Recognition of an ACT domain protein by a nanobody

The target was the amino acid-binding ACT domain protein of Leptonema illini.

Target sequence: MKSFSCTVAGDRELILEIRTPSIKEGTLYRLSAAIYSLDLDIYSGDIDTLEEDGELYSYDRFVLRTMVDGSARKLSEIGLKLGMLMEALLSDDSDPEELIRAGEKEIPRPESFFEAGVEVLFDQNTEKGETTMYLEAPDRPGLLFTVARLLFRHDVNIVSATLRSTYGGHARDLFHLQSKGKPLSAEKIEALSSFLSQFTASEN

Starting nanobody, numbered sequentially and not by an antibody scheme: EVQLVESGGGLVQAGGSLRLFCAASGFTIGDYYVAWLRQAPGKRREWVALIKTDGSTRYADSVKDRFTISRDNAKNTVSLQMNSLKPEDTAIYFCARVVKLLLTLWGQGTQVTVSS

All structures and effects described here were predicted by computation, and none was measured by experiment.

Mutant 1. The change K100->H was made in CDR3 of the starting design, the first incumbent. K100 had lain against the target's E190 in a salt bridge and formed a backbone hydrogen bond with its S193. The predicted effect on target engagement was negligible, and the incumbent stayed. H100 kept the bond to S193 but lost E190, which suggested that this salt bridge contributed little.

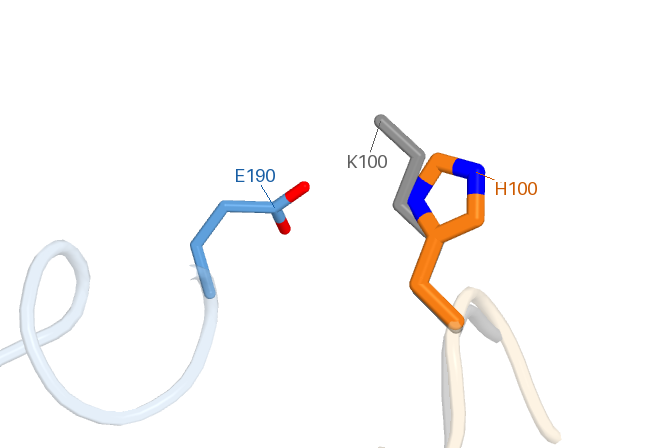
K100->H near the target's E190, with the old side chain in gray, the new one in orange and target residues in blue. Each close-up shows one of several predicted models, with close polar atoms joined by dashes; the text counts only contacts that most of the models share.

Mutant 2. Y33->F in CDR1, L50->P in CDR2 and V98->P in CDR3 were combined. Y33 had made no stable contact, while L50 and V98 had rested on the target's L121. The binder bearing these changes was predicted to engage far less tightly than the incumbent. The pose shifted: F33 met the target's E119 and L121, P98 stayed on L121, and P50 only grazed E136 and R172. The binder's K100 lost its bonds to the target's E190 and S193, and its L101 no longer lay against the target's F122. Proline restricts the backbone and lacks an amide hydrogen, so the prolines may have distorted the binding surface, though neither was tested alone.

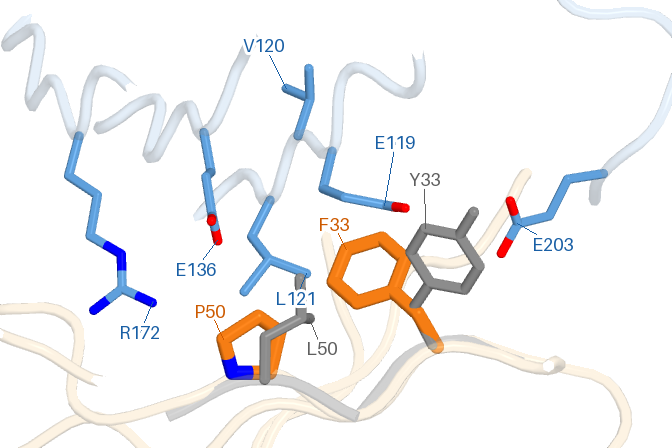
Y33->F and L50->P, with the old binder laid onto the new pose, near target residues including E119, L121, E136 and R172.

Mutant 3. T53->S and Y59->T in CDR2 accompanied L102->I in CDR3. T53 had no lasting contact, Y59 had a backbone hydrogen bond with the target's R172, and L102 had sat against the target's F122 and I189. With these changes, predicted binding went down. I102 kept I189 but lost F122, while S53 and T59 held no contact. The binder's L50 also left the target's L121, although its R58 and D61 gained contacts with the target's E119 and T166. Isoleucine branches closer to the backbone than leucine and may have fitted less well, but the loss could not be assigned to one change.

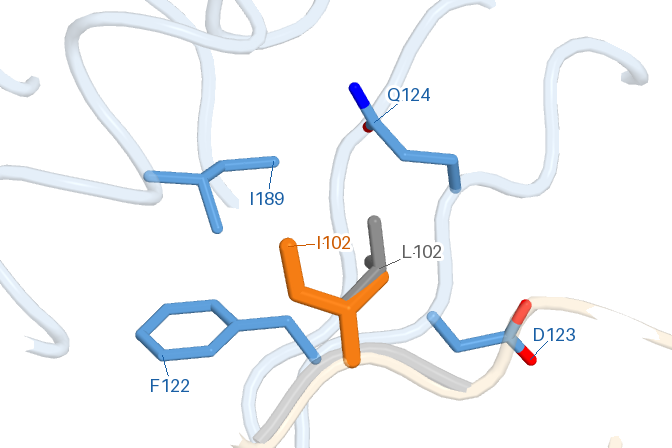
L102->I beside the target's F122, D123, Q124 and I189.

Mutant 4. Y32->N in CDR1 was joined by T53->S and R58->E in CDR2. Of the old residues, only R58 had a steady contact, a salt bridge with the target's E119. The predicted consequence was greatly weakened binding. No reliable placement of the binder emerged. Charge reversal was a plausible cause, since E58 would have faced an acidic patch formed by the target's E119 and E136, but the other changes may have contributed.

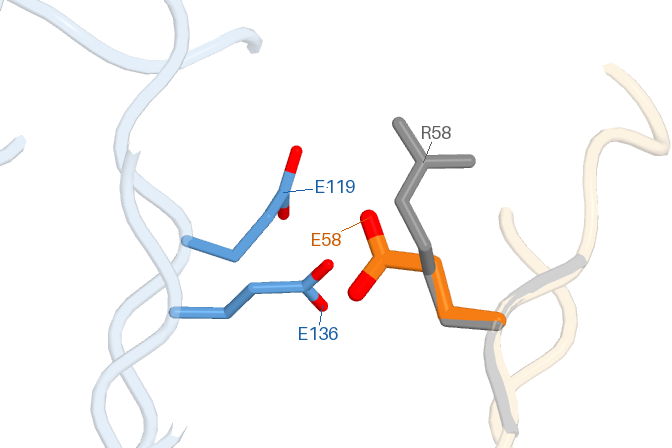
R58->E, with the mutant laid onto the earlier pose, near the target's E119 and E136.

Mutant 5. L102->F was made alone, at the CDR3 position that had touched the target's F122 and I189. Its computed effect on engagement was a large reduction relative to the incumbent. The model could not place the binder with confidence. Since phenylalanine is also hydrophobic, the likely fault was shape: a broad, rigid ring may not have fitted the space that leucine occupied.

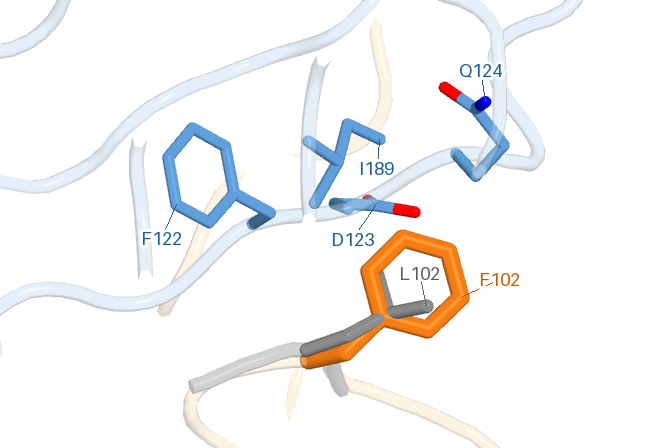
L102->F beside the target's F122, D123, Q124 and I189.

Mutant 6. L101->R, L102->P and L103->S replaced the consecutive leucines of CDR3. L101 had touched the target's V120, F122, S193 and L196, L102 its F122 and I189, and L103 its F122 and D123. Both L101 and L103 had also formed main-chain hydrogen bonds with F122, as in paired β-strands. The binder bearing these changes was expected to engage far less tightly than the incumbent. It had no dependable pose. Proline could have disrupted the strand pairing and serine would have removed hydrophobic surface, but the combined result could not establish that each change was harmful.

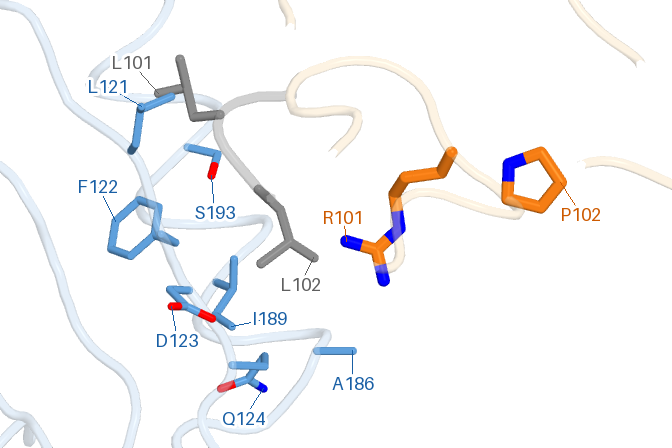
L101->R and L102->P, with the mutant laid onto the earlier pose, near target residues including L121, F122, I189 and S193.

Mutant 7. Y32->R in CDR1, Y59->L in CDR2 and L103->D in CDR3 were made together. Y32 had no stable partner, Y59 had its backbone bond to the target's R172, and L103 had lain along the target's F122 and D123. Predicted binding went down. The binder adopted a different pose, in which R32 formed a salt bridge with the target's E104, D103 merely brushed its K81, and L59 held no contact. In the original pose, aspartate would have brought a negative charge to a largely nonpolar site beside the target's D123, which may have encouraged the move.

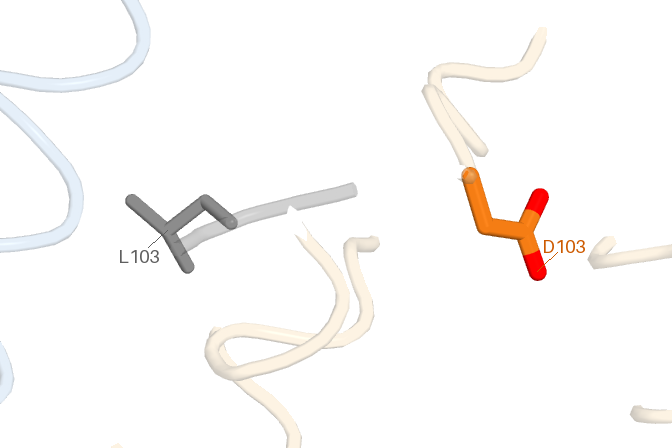
L103->D, with the old binder laid onto the new pose and no target residue close enough to be drawn.

Mutant 8. R58->Y replaced the CDR2 arginine that had formed a salt bridge with the target's E119. The modelled consequence was weakened binding. Y58 still rested on E119 but offered no complementary charge. Elsewhere, the binder's Y33 gained contact with the target's E203, and its L50 lost the target's L121. This single change suggested that the acidic patch favored a positive charge over simple contact, in keeping with mutant 4.

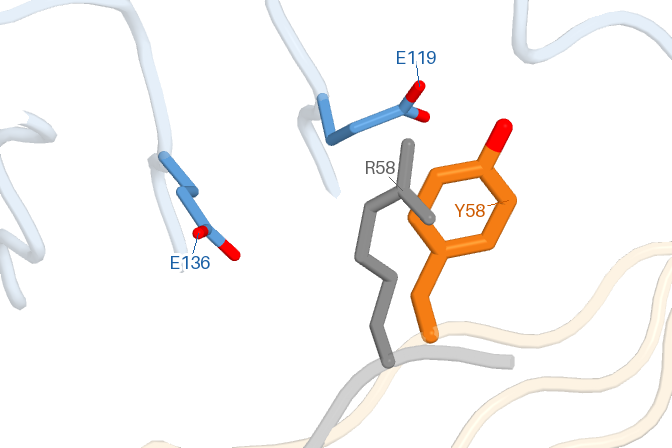
R58->Y near the target's E119 and E136.

Mutant 9. Y59->A in CDR2 was paired with K100->L in CDR3. Y59 had its backbone bond to the target's R172, and K100 had engaged the target's E190 and S193. Predicted engagement was reduced relative to the incumbent. L100 still touched E190 and bonded to S193, without the salt bridge, while A59 only skimmed the target's E136. The binder's R58 settled against the target's E119, but its L50 left L121 and its D61 lost a salt bridge with R172. Because mutant 1 had tolerated the loss of lysine, removal of the Y59 ring was the likelier cause, though this remained an inference.

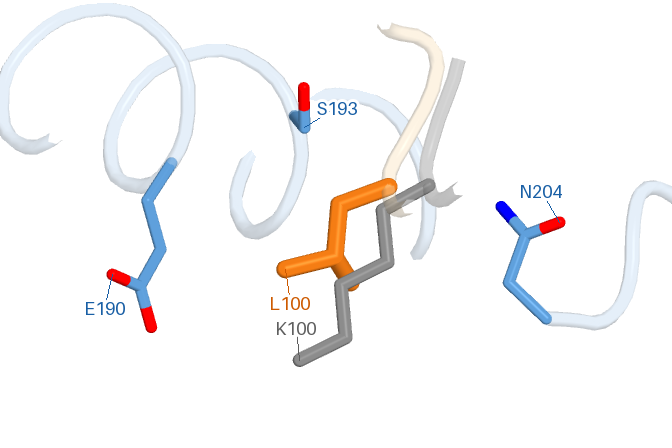
K100->L near the target's E190, S193 and N204.

Mutant 10. K52->P and R58->H in CDR2 were combined with L101->W in CDR3. K52 and R58 had both formed salt bridges with the target's E119, and L101 had nestled among its V120, F122, S193 and L196. The binder bearing these changes was predicted to engage far less tightly than the incumbent. No trustworthy pose was found. The loss of positive charge facing E119, a constrained CDR2 backbone and crowding by the wide indole ring were all possible causes.

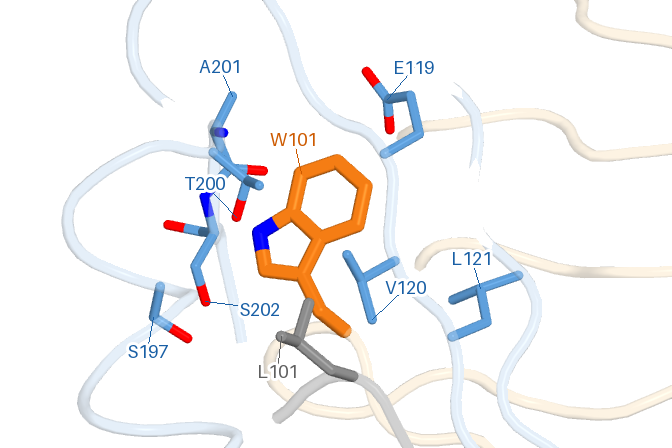
L101->W, with the mutant laid onto the earlier pose, near target residues including V120, L121, S197 and T200.

Mutant 11. D31->K in CDR1 accompanied L102->S in CDR3. D31 had no regular contact, whereas L102 had rested on the target's F122 and I189. With these changes, computed binding fell steeply. S102 scarcely reached either partner, and K31 only grazed the target's E203 and N204. The binder's L101 lost its packing against the target's F122, and its K64 came near the like-charged R172 of the target. Serine was probably too small and polar to fill the leucine's site, although D31->K may have shared in the loss.

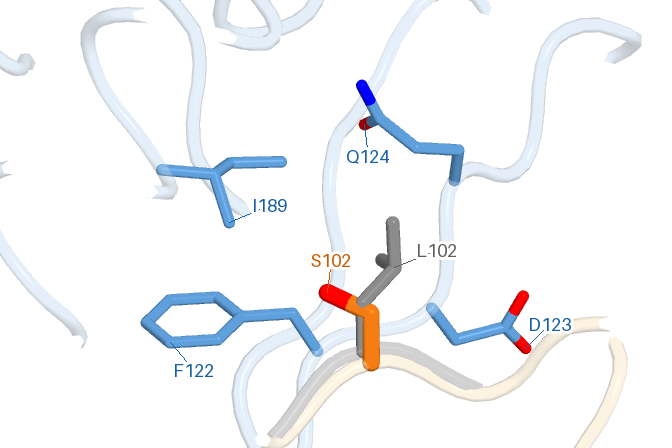
L102->S beside the target's F122, D123, Q124 and I189.

Mutant 12. Y33->D was made alone, at a CDR1 position that had no stable contact with the target. The predicted consequence was strengthened binding, and this mutant became the incumbent. D33 made no stable contact either, so the contacts did not explain the gain.

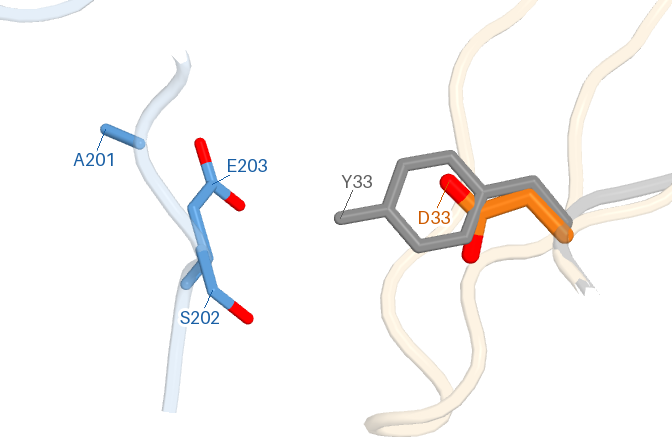
Y33->D near the target's A201, S202 and E203.

Mutant 13. G30->S and D33->N in CDR1 and T104->P in CDR3 were introduced into the new incumbent. None of the old residues had touched the target consistently. The predicted effect on engagement was a large reduction. The binder could not be placed reliably. Proline directly after L103 may have bent the segment that paired with the target's F122, but the CDR1 changes, including loss of the newly acquired aspartate, could not be excluded.

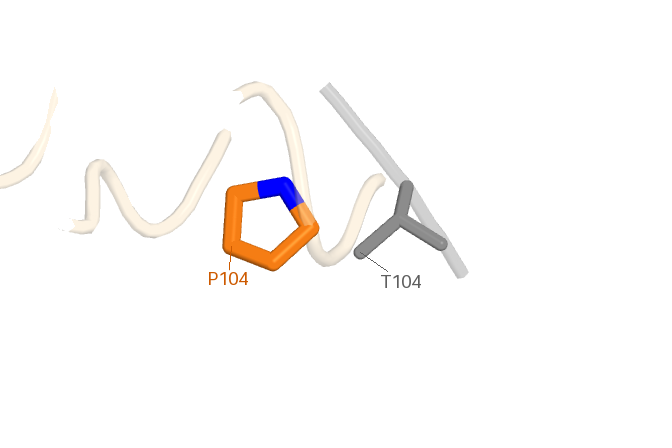
T104->P, with no target residue close enough to be drawn.

Mutant 14. L103->N was made alone in CDR3. In the incumbent, L103 had covered the target's L121, F122 and D123 and formed a main-chain hydrogen bond with F122. The binder bearing this change was expected to engage far less tightly than the incumbent. No credible pose remained. Asparagine is close to leucine in size and could have offered the same backbone bond, so the nonpolar side chain itself appeared necessary. The aspartate and serine tried earlier at this position fitted that reading.

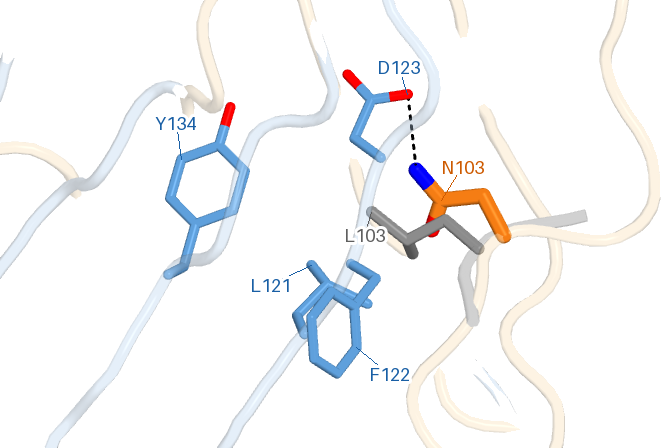
L103->N beside the target's L121, F122, D123 and Y134.

Mutant 15. Y59->W replaced the CDR2 residue whose backbone had bonded to the target's R172. Predicted binding stayed about the same, and the incumbent was retained. W59 preserved that bond, although the binder's L103 lost contact with the target's L121. The bond had been absent with threonine, leucine and alanine, so an aromatic ring may have helped to position this stretch of backbone. Those earlier mutants, however, had all carried other changes.

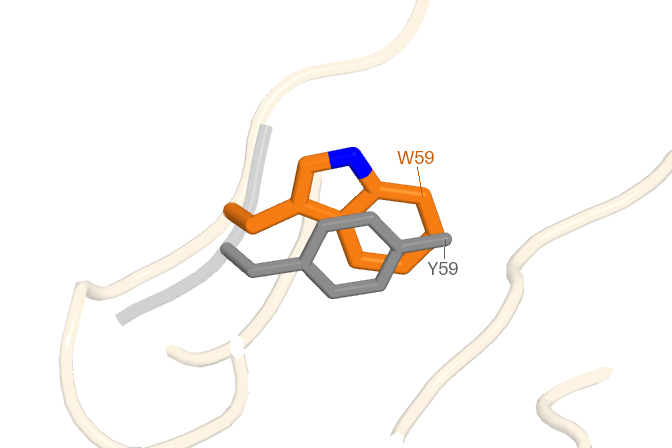
Y59->W, with no target residue close enough to be drawn.

Mutant 16. G30->S in CDR1, S56->V in CDR2 and V98->I in CDR3 were combined. G30 had no steady contact, S56 had only brushed the target's E203, and V98 had rested on the target's L121. The computed consequence was strengthened binding, and the mutant became the incumbent with all three changes. I98 remained on L121, while S30 and V56 held no contact. The binder's framework residue W47 gained contact with the target's E136 and R172, including a backbone hydrogen bond to R172, as its Y59 gave up the bond to that residue. The larger isoleucine may have covered L121 more fully, but no change could be credited individually.

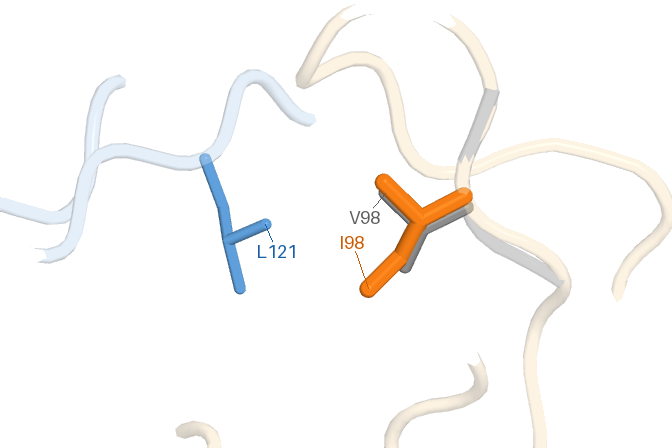
V98->I beside the target's L121.

Mutant 17. L101->R and T104->D were made in CDR3. In the incumbent, L101 had touched the target's F122, S193 and L196 and paired with the F122 backbone, while T104 had no lasting contact. Predicted engagement improved, and both changes were kept. R101 preserved the leucine's contacts, also touched the target's V120, and formed a hydrogen bond with its S197. D104 held no contact, and the binder's D61 gained a hydrogen bond to the backbone of the target's G168. Arginine plausibly laid its aliphatic stem on the nonpolar surface while its polar tip reached S197, although its contribution was not separated from that of D104. The result also suggested that the loss in mutant 6 had come from the changes at 102 and 103.

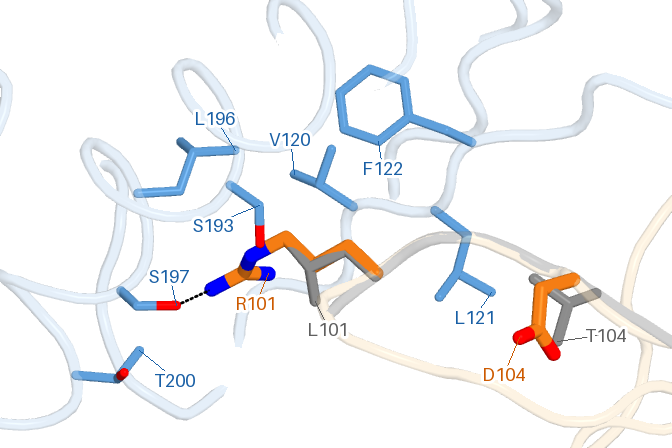
L101->R and T104->D near target residues including V120, F122, S193, L196 and S197.

The best design was mutant 17, which carried G30->S, Y33->D, S56->V, V98->I, L101->R and T104->D. It was predicted to bind far better than the starting nanobody, through a confidently modelled interface.

Final sequence: EVQLVESGGGLVQAGGSLRLFCAASGFTISDYDVAWLRQAPGKRREWVALIKTDGVTRYADSVKDRFTISRDNAKNTVSLQMNSLKPEDTAIYFCARIVKRLLDLWGQGTQVTVSS

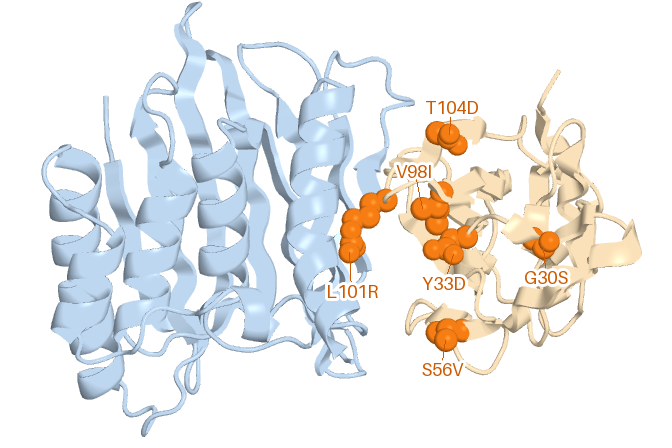
The final complex, with the target in pale blue, the binder in pale orange and side chains that differ from the start as orange spheres.

The predictions favored a binder whose CDR3 residues 101 to 103 paired with the target's strand at F122 and filled the space beside the neighboring helix. Leucine was preferred at 102, against the target's F122 and I189, and at 103, over its L121, F122, D123 and Y134. Position 101 accepted leucine or arginine, both with aliphatic surface for the target's F122 and L196, and arginine could also reach S197. Valine or isoleucine at 98 covered the target's L121. In CDR2, the favored designs faced the target's E119 with the positive charges of K52 and R58, and kept an aromatic residue at 59.

The binder's framework also carried part of the modelled interface, with W47 on the target's L121, Y134 and E136, R45 and W106 at its D123, and E46 at its R172. These positions were never varied. The lysine at binder position 100 appeared replaceable, and aspartate was favored over tyrosine at 33 for no evident reason. The predictions argued against an aromatic or small polar residue at 102, a polar residue at 103 and loss of the positive charge at 58. They also disfavored proline in CDR2 or CDR3, although it was only ever tried alongside other changes.